User: Which surface of the target does this minibinder cover? The target is an M15 family metallopeptidase from Neisseriales, and the binder has 64 residues.

Target: MSSRELKDLHASIRGLAEQFIAEANATLQQQTPALEVRLTCTWRPQSEQNALYAQGRTKQGPKVTWTQSSAHNTDLPETPHGDAEALDVGVFENGKYLQGNNARELGFYLSLGPIGERFGFVWGGRWKTPDYPHYERKEWRTAR

Starting binder: MLTKKDEKKLKKHVKKLAKEAGDPEAEKILDEQRKELWEALVNNVPLETMLSIAEQLAKRNFKQ

Expert: It covers a mostly helical surface, including the target's stretch from A103 to S111 and a neighboring patch formed by T27, Q30 and Q31. The binder meets it with its second and third helices and the loop between them. Every structure and outcome here comes from computation, and none reflects a measured affinity.

User: What does N44V do in the binder's loop?

Expert: N44 rests against the target's T27. With valine there, the variant is predicted to bind much more tightly, and it becomes the running best. V44 keeps that contact and adds the target's Q30 and Q31. A compact nonpolar side chain probably fits the carbon portions of these polar residues better than an amide does.

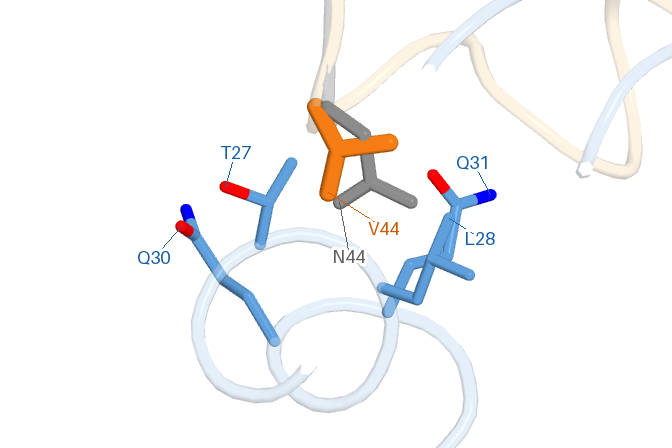
N44V beside target T27, Q30 and Q31, with the old side chain gray, the new one orange and target residues blue. The close-ups each come from a single predicted structure, whose polar contacts are dashed; only those that persist from model to model count as bonds in the text.

User: What about I53L in the third helix?

Expert: I53 lies against the target's L110. This variant is expected to be a far weaker binder, so isoleucine stays. Leucine also touches L110, which leaves the loss unexplained by contacts. Branching close to the backbone, which leucine lacks, may suit the space better.

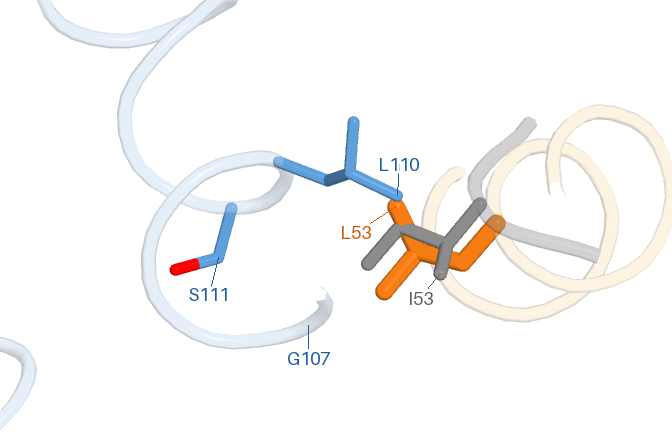
I53L with target G107, L110 and S111.

User: And V44Y, I53M, L57V and R60Y together?

Expert: V44 covers the target's T27, Q30 and Q31. Binder I53 and R60 meet target L110 and L106 respectively, while L57 grazes A103 and L106. Predicted binding is much weaker, and the set is dropped. No reliable pose emerges, so no single substitution can be blamed.

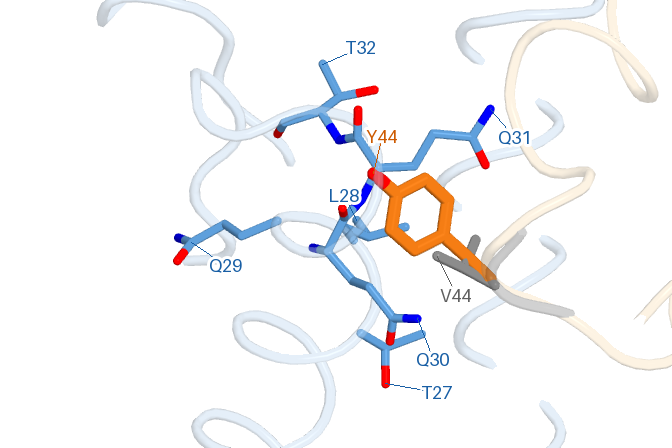
V44Y laid onto the earlier design's pose, near target T27, Q30 and Q31.

User: How do W38Q, L41I, V44T and L57Q fare?

Expert: L41 sits on the target's G107, F108 and S111, and V44 on the patch around Q31. W38 only brushes target Q31, as L57 does A103 and L106. The variant is predicted to bind far more weakly and is set aside. Its placement is uncertain, though making three nonpolar positions more polar could be costly.

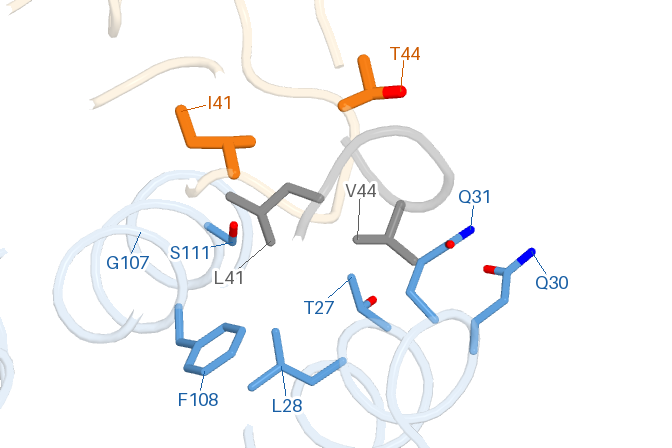
L41I and V44T with target T27, Q31, F108 and S111.

User: What happens with Q33W, E36T, V42Q and V44S?

Expert: Q33 and E36 touch the target's A103, and E36 hydrogen-bonds to the backbone of target R104. The backbone of V42 bonds to target Q31, which V44 also touches. A much weaker binder is expected, leaving the running best unchanged. There is no trustworthy pose to inspect, and the loss of valine's packing is only one possible cause.

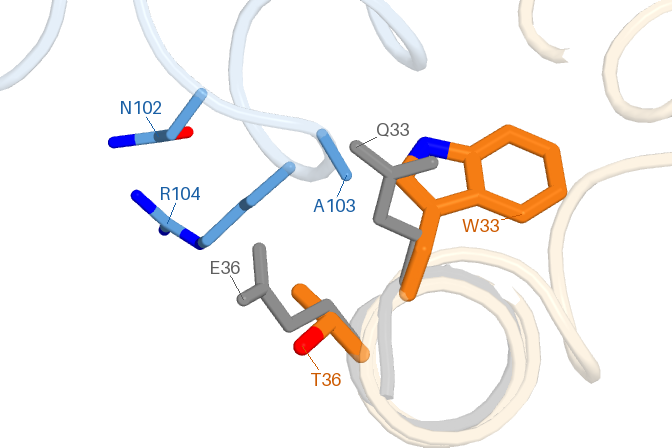
E36T and Q33W laid onto the earlier design's pose, near target A103 and R104.

User: What does S52F do?

Expert: S52, in the third helix, has no consistent target contact. The variant is predicted to bind more tightly and becomes the running best. F52 reaches the target's W123, probably burying aromatic surface that serine is too short to cover.

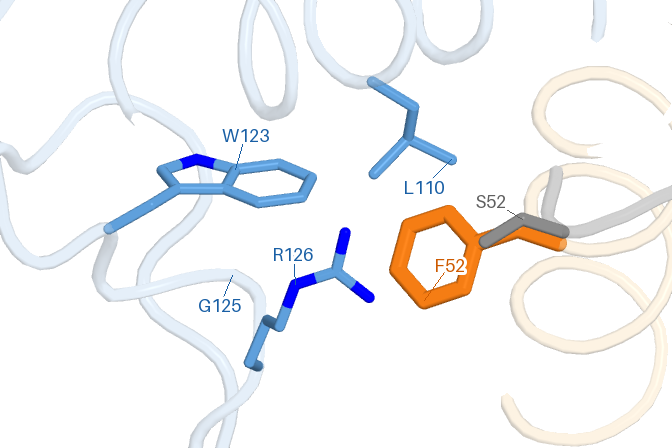
S52F with target L110, W123 and R126.

User: And A40L in the second helix?

Expert: A40 nestles against the target's F108, and its backbone hydrogen-bonds to target Q31. Leucine is expected to make a far weaker binder and is not kept. It touches target R104 and F108, but its bond to Q31 is gone, as is one between binder Q56 and target Y132. Binder E36 and L41 also lose contacts, suggesting that the extra bulk shifts the whole binder.

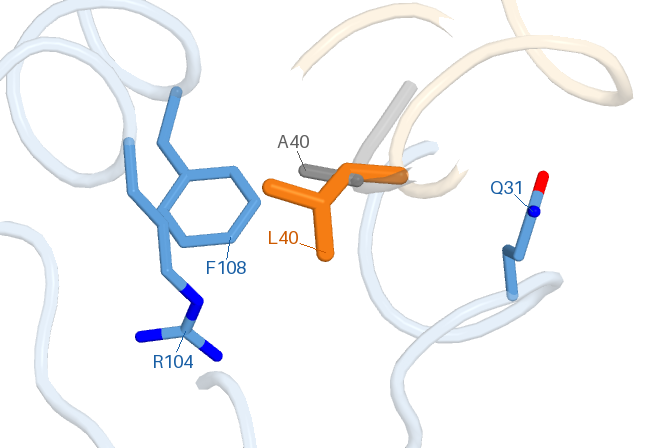
A40L with target Q31, R104 and F108.

User: How does F52L compare?

Expert: F52 leans on the target's W123. Predicted binding is about the same with leucine, so phenylalanine stays. L52 touches W123 and also target P114, which suggests that a sizable nonpolar group serves here without needing a ring.

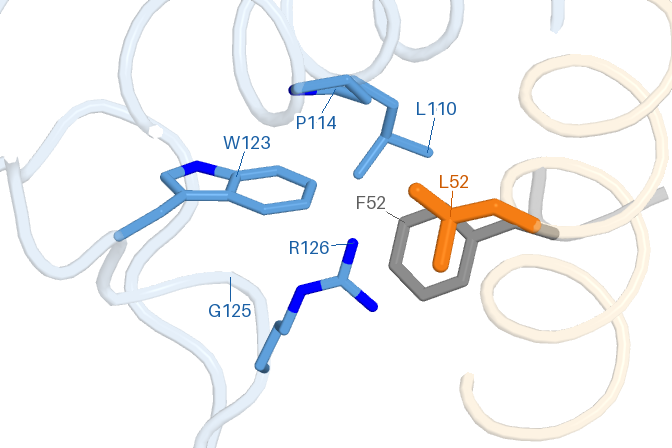
F52L with target L110, P114 and W123.

User: What about L37M, I53K, Q56I and L57E?

Expert: L37 skims the target's A103 and G107, I53 meets G107 and L110, and L57 meets A103. Q56 touches target L110 and hydrogen-bonds to Y132. This variant is predicted to bind much more weakly and is discarded. Its pose is unresolved. Placing charges against nonpolar surface and removing a hydrogen-bonding group are both plausible costs.

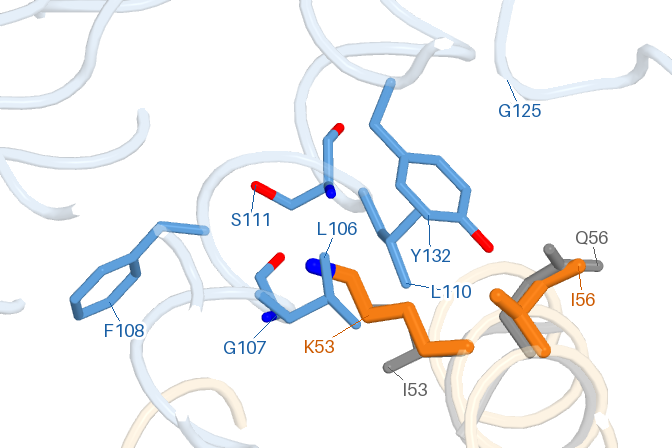
I53K and Q56I laid onto the earlier design's pose, near target G107, L110 and Y132.

User: And L37W alone?

Expert: L37 makes only glancing contact with the target's A103 and G107. Expected binding is far weaker with tryptophan, so leucine remains. W37 settles on A103, but binder L57 loses that contact, and the hydrogen bonds from binder N43 and Q56 to target Q30 and Y132 disappear. The large ring may wedge the surfaces apart.

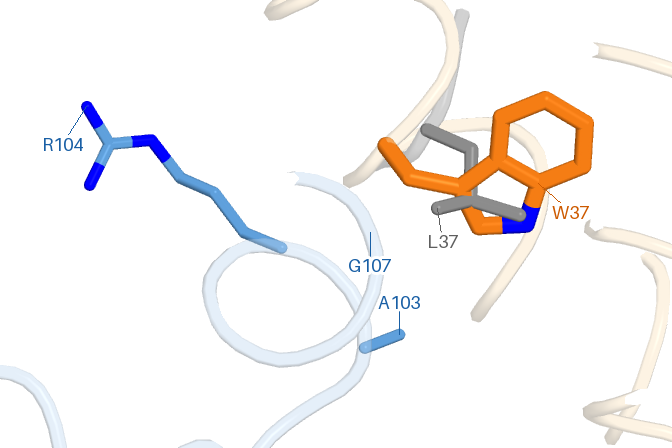
L37W with target A103, R104 and G107.

User: What does A40I do?

Expert: A40 has its side chain on target F108 and its backbone bonded to Q31. The variant is predicted to bind more weakly, and alanine stays. I40 touches target R104 and F108, and binder I53 gains target S111, but the same bonds and contacts vanish as with leucine. This position seems to have little spare room.

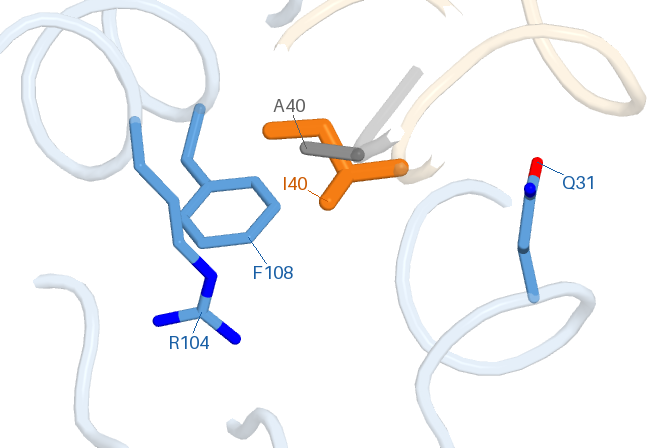
A40I with target Q31, R104 and F108.

User: How about I53V, Q56Y, L57M and R60H?

Expert: These third-helix residues cover the target's A103, L106, G107 and L110, with Q56 bonded to Y132. The result is expected to be a much weaker binder and is not carried forward. All four replacements still touch the target, with Y56 reaching R126 and M57 adding L106, while binder T49 gains S111. Losing the Y132 bond or position 53's contact with G107 might outweigh those additions, but neither is isolated.

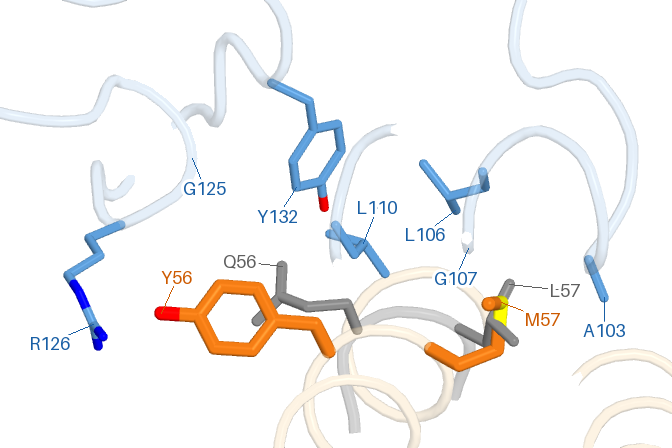
Q56Y and L57M with target A103, L106, L110, R126 and Y132.

User: What comes of L41V, N43H, L57Y and R60K?

Expert: L41 touches the target's G107, F108 and S111, and the backbone of N43 bonds to Q30 and Q31. L57 and R60 rest on target A103 and L106 respectively. Predicted binding is essentially unchanged, and the running best stands. V41 retains only F108, H43 only Q31, and K60 stays on L106. Y57 adds packing on L106 and a hydrogen bond to the backbone of A103, so gains may offset losses.

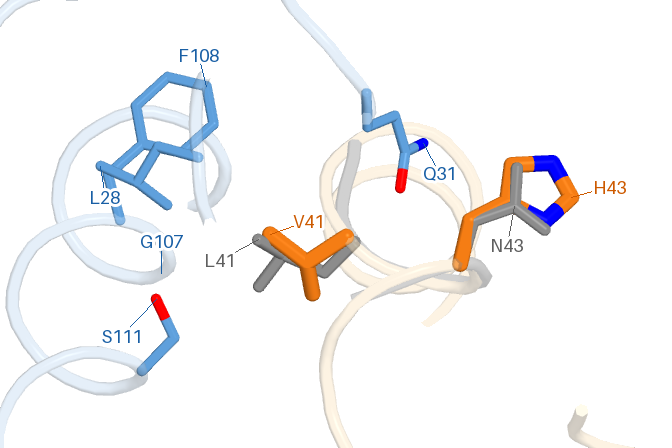
L41V and N43H with target Q31, G107, F108 and S111.

User: And L10Y, L37V, N43K and Q56H?

Expert: L10 has no lasting target contact, and L37 grazes target A103 and G107. N43 bonds to target Q30 and Q31, while Q56 touches L110 and bonds to Y132. The variant is expected to bind about as well and is not adopted. Y10 finds no steady partner, V37 meets A103, and K43 keeps the backbone bond to Q31. H56 preserves both of glutamine's contacts, suggesting that histidine can fill the same role.

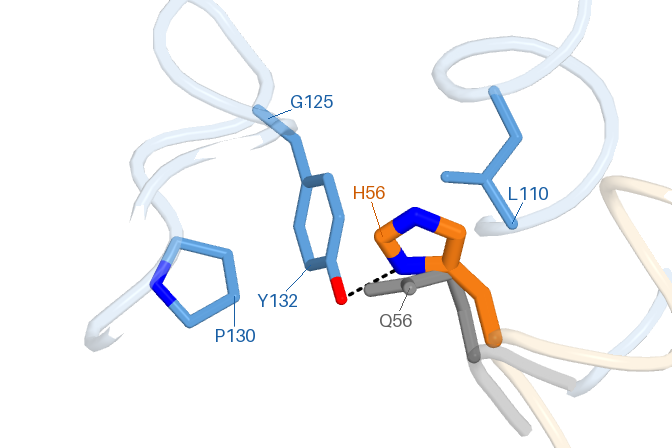
Q56H with target L110, P130 and Y132.

User: What does L41G do?

Expert: L41 lies across the target's G107, F108 and S111. With glycine, the design is predicted to bind far more weakly, so leucine is retained. G41 merely brushes target Q31, and binder E39, A40 and V42 lose their backbone bonds to that residue, although new contacts appear elsewhere. The side chain probably anchors this helix end, which flexible glycine may also destabilize.

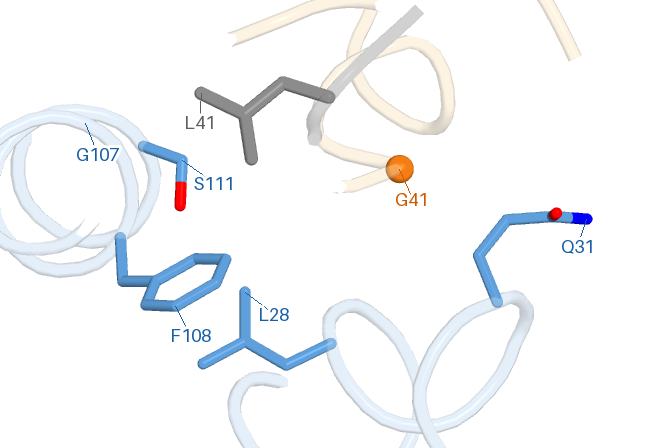
L41G with target Q31, G107, F108 and S111.

User: What about E36D, V42L, V44I and I53T?

Expert: E36 touches the target's A103, V42 bonds through its backbone to Q31, V44 meets T27 and Q30, and I53 meets G107 and L110. This combination is expected to be a stronger binder and becomes the running best. I44 spans target T27, L28, Q30 and Q31, T53 keeps L110, and D36 and L42 make only faint contact. Binder L37, F52 and L57 gain target A103, L110 and L106 respectively, while L41 loses S111. The helices may seat better, but no one substitution can take the credit.

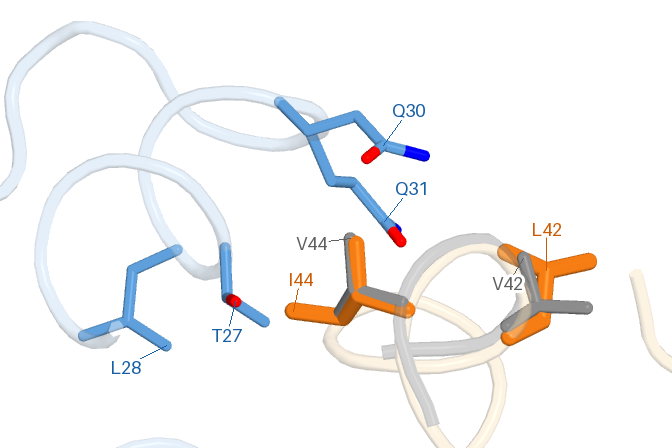
V44I and V42L with target T27, L28, Q30 and Q31.

User: What if D36E restores the glutamate?

Expert: D36 scarcely reaches the target's A103 and R104. Predicted binding holds level, so aspartate stays. The longer E36 regains packing on A103, a contact that apparently matters little.

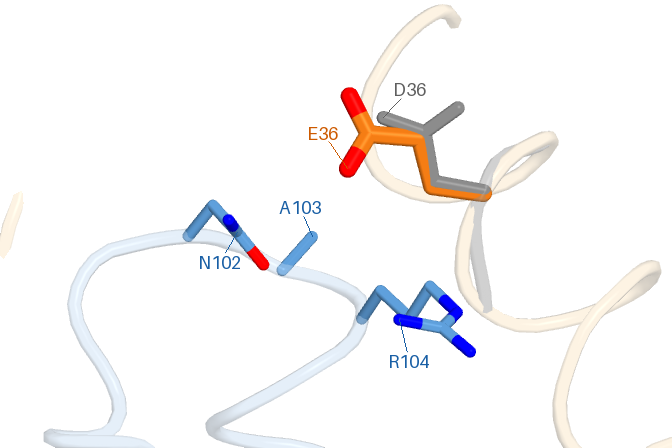
D36E with target N102, A103 and R104.

User: And if I44V restores the valine?

Expert: I44 touches the target's T27, L28, Q30 and Q31. The variant is expected to be a comparable binder, and isoleucine remains. V44 keeps T27 and Q30, while binder A40 gains target R104. Either branched side chain seems adequate, so isoleucine alone is unlikely to explain the combination's gain.

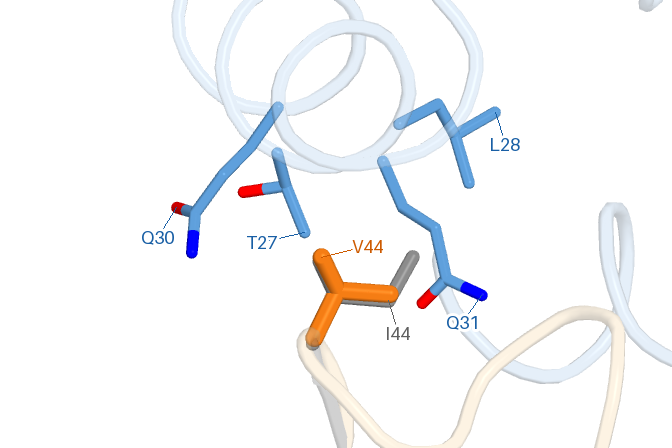
I44V with target T27, L28, Q30 and Q31.

User: How does A40L fare on this running best?

Expert: A40 still touches target F108 and bonds through its backbone to Q31. The variant is predicted to bind much more weakly, so alanine is kept. This time no dependable pose appears, consistent with a space too tight for leucine.

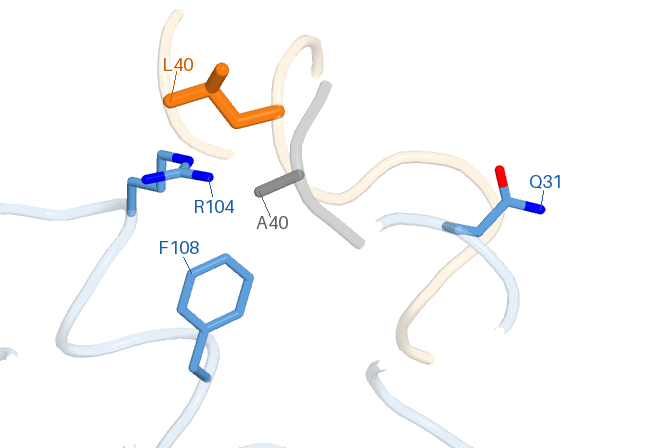
A40L beside target Q31, R104 and F108.

User: Which design is best overall?

Expert: It carries E36D, V42L, N44I, S52F and I53T. It is predicted to bind far more tightly than the start, with a confidently modelled interface.

Its sequence: MLTKKDEKKLKKHVKKLAKEAGDPEAEKILDEQRKDLWEALLNIVPLETMLFTAEQLAKRNFKQ

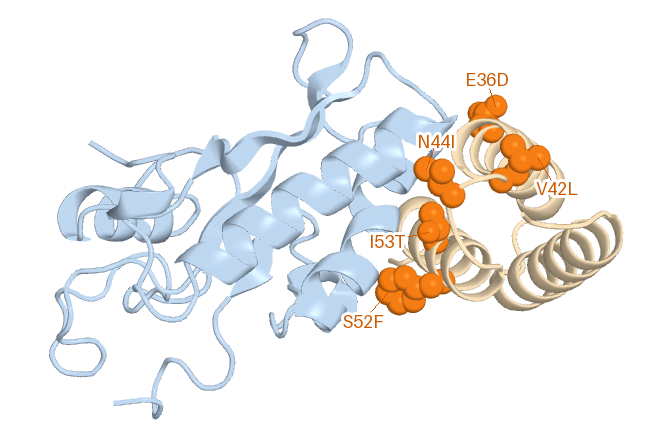
The whole final complex, with the target pale blue, the binder pale orange and side chains that differ from the start as orange spheres.

User: What does this target want from a binder?

Expert: The predictions favor valine or isoleucine at binder position 44, against the target's T27 and Q30, and phenylalanine or leucine at 52, against W123. Beside target F108, they favor a small alanine at 40 and a nonpolar anchor such as leucine at 41, with the nearby binder backbone hydrogen-bonding to Q31.

Along the third helix, the favored designs put isoleucine or threonine at 53 against target L110, and a hydrogen-bonding glutamine or histidine at 56 facing Y132. Binder L57 and R60 cover the target's A103 and L106, though much of this evidence comes from combined substitutions.

The predictions argue against larger side chains at 40, tryptophan at 37, glycine at 41 and leucine at 53. Added bulk appears useful where it reaches uncovered nonpolar surface, and costly where it displaces existing packing and hydrogen bonds.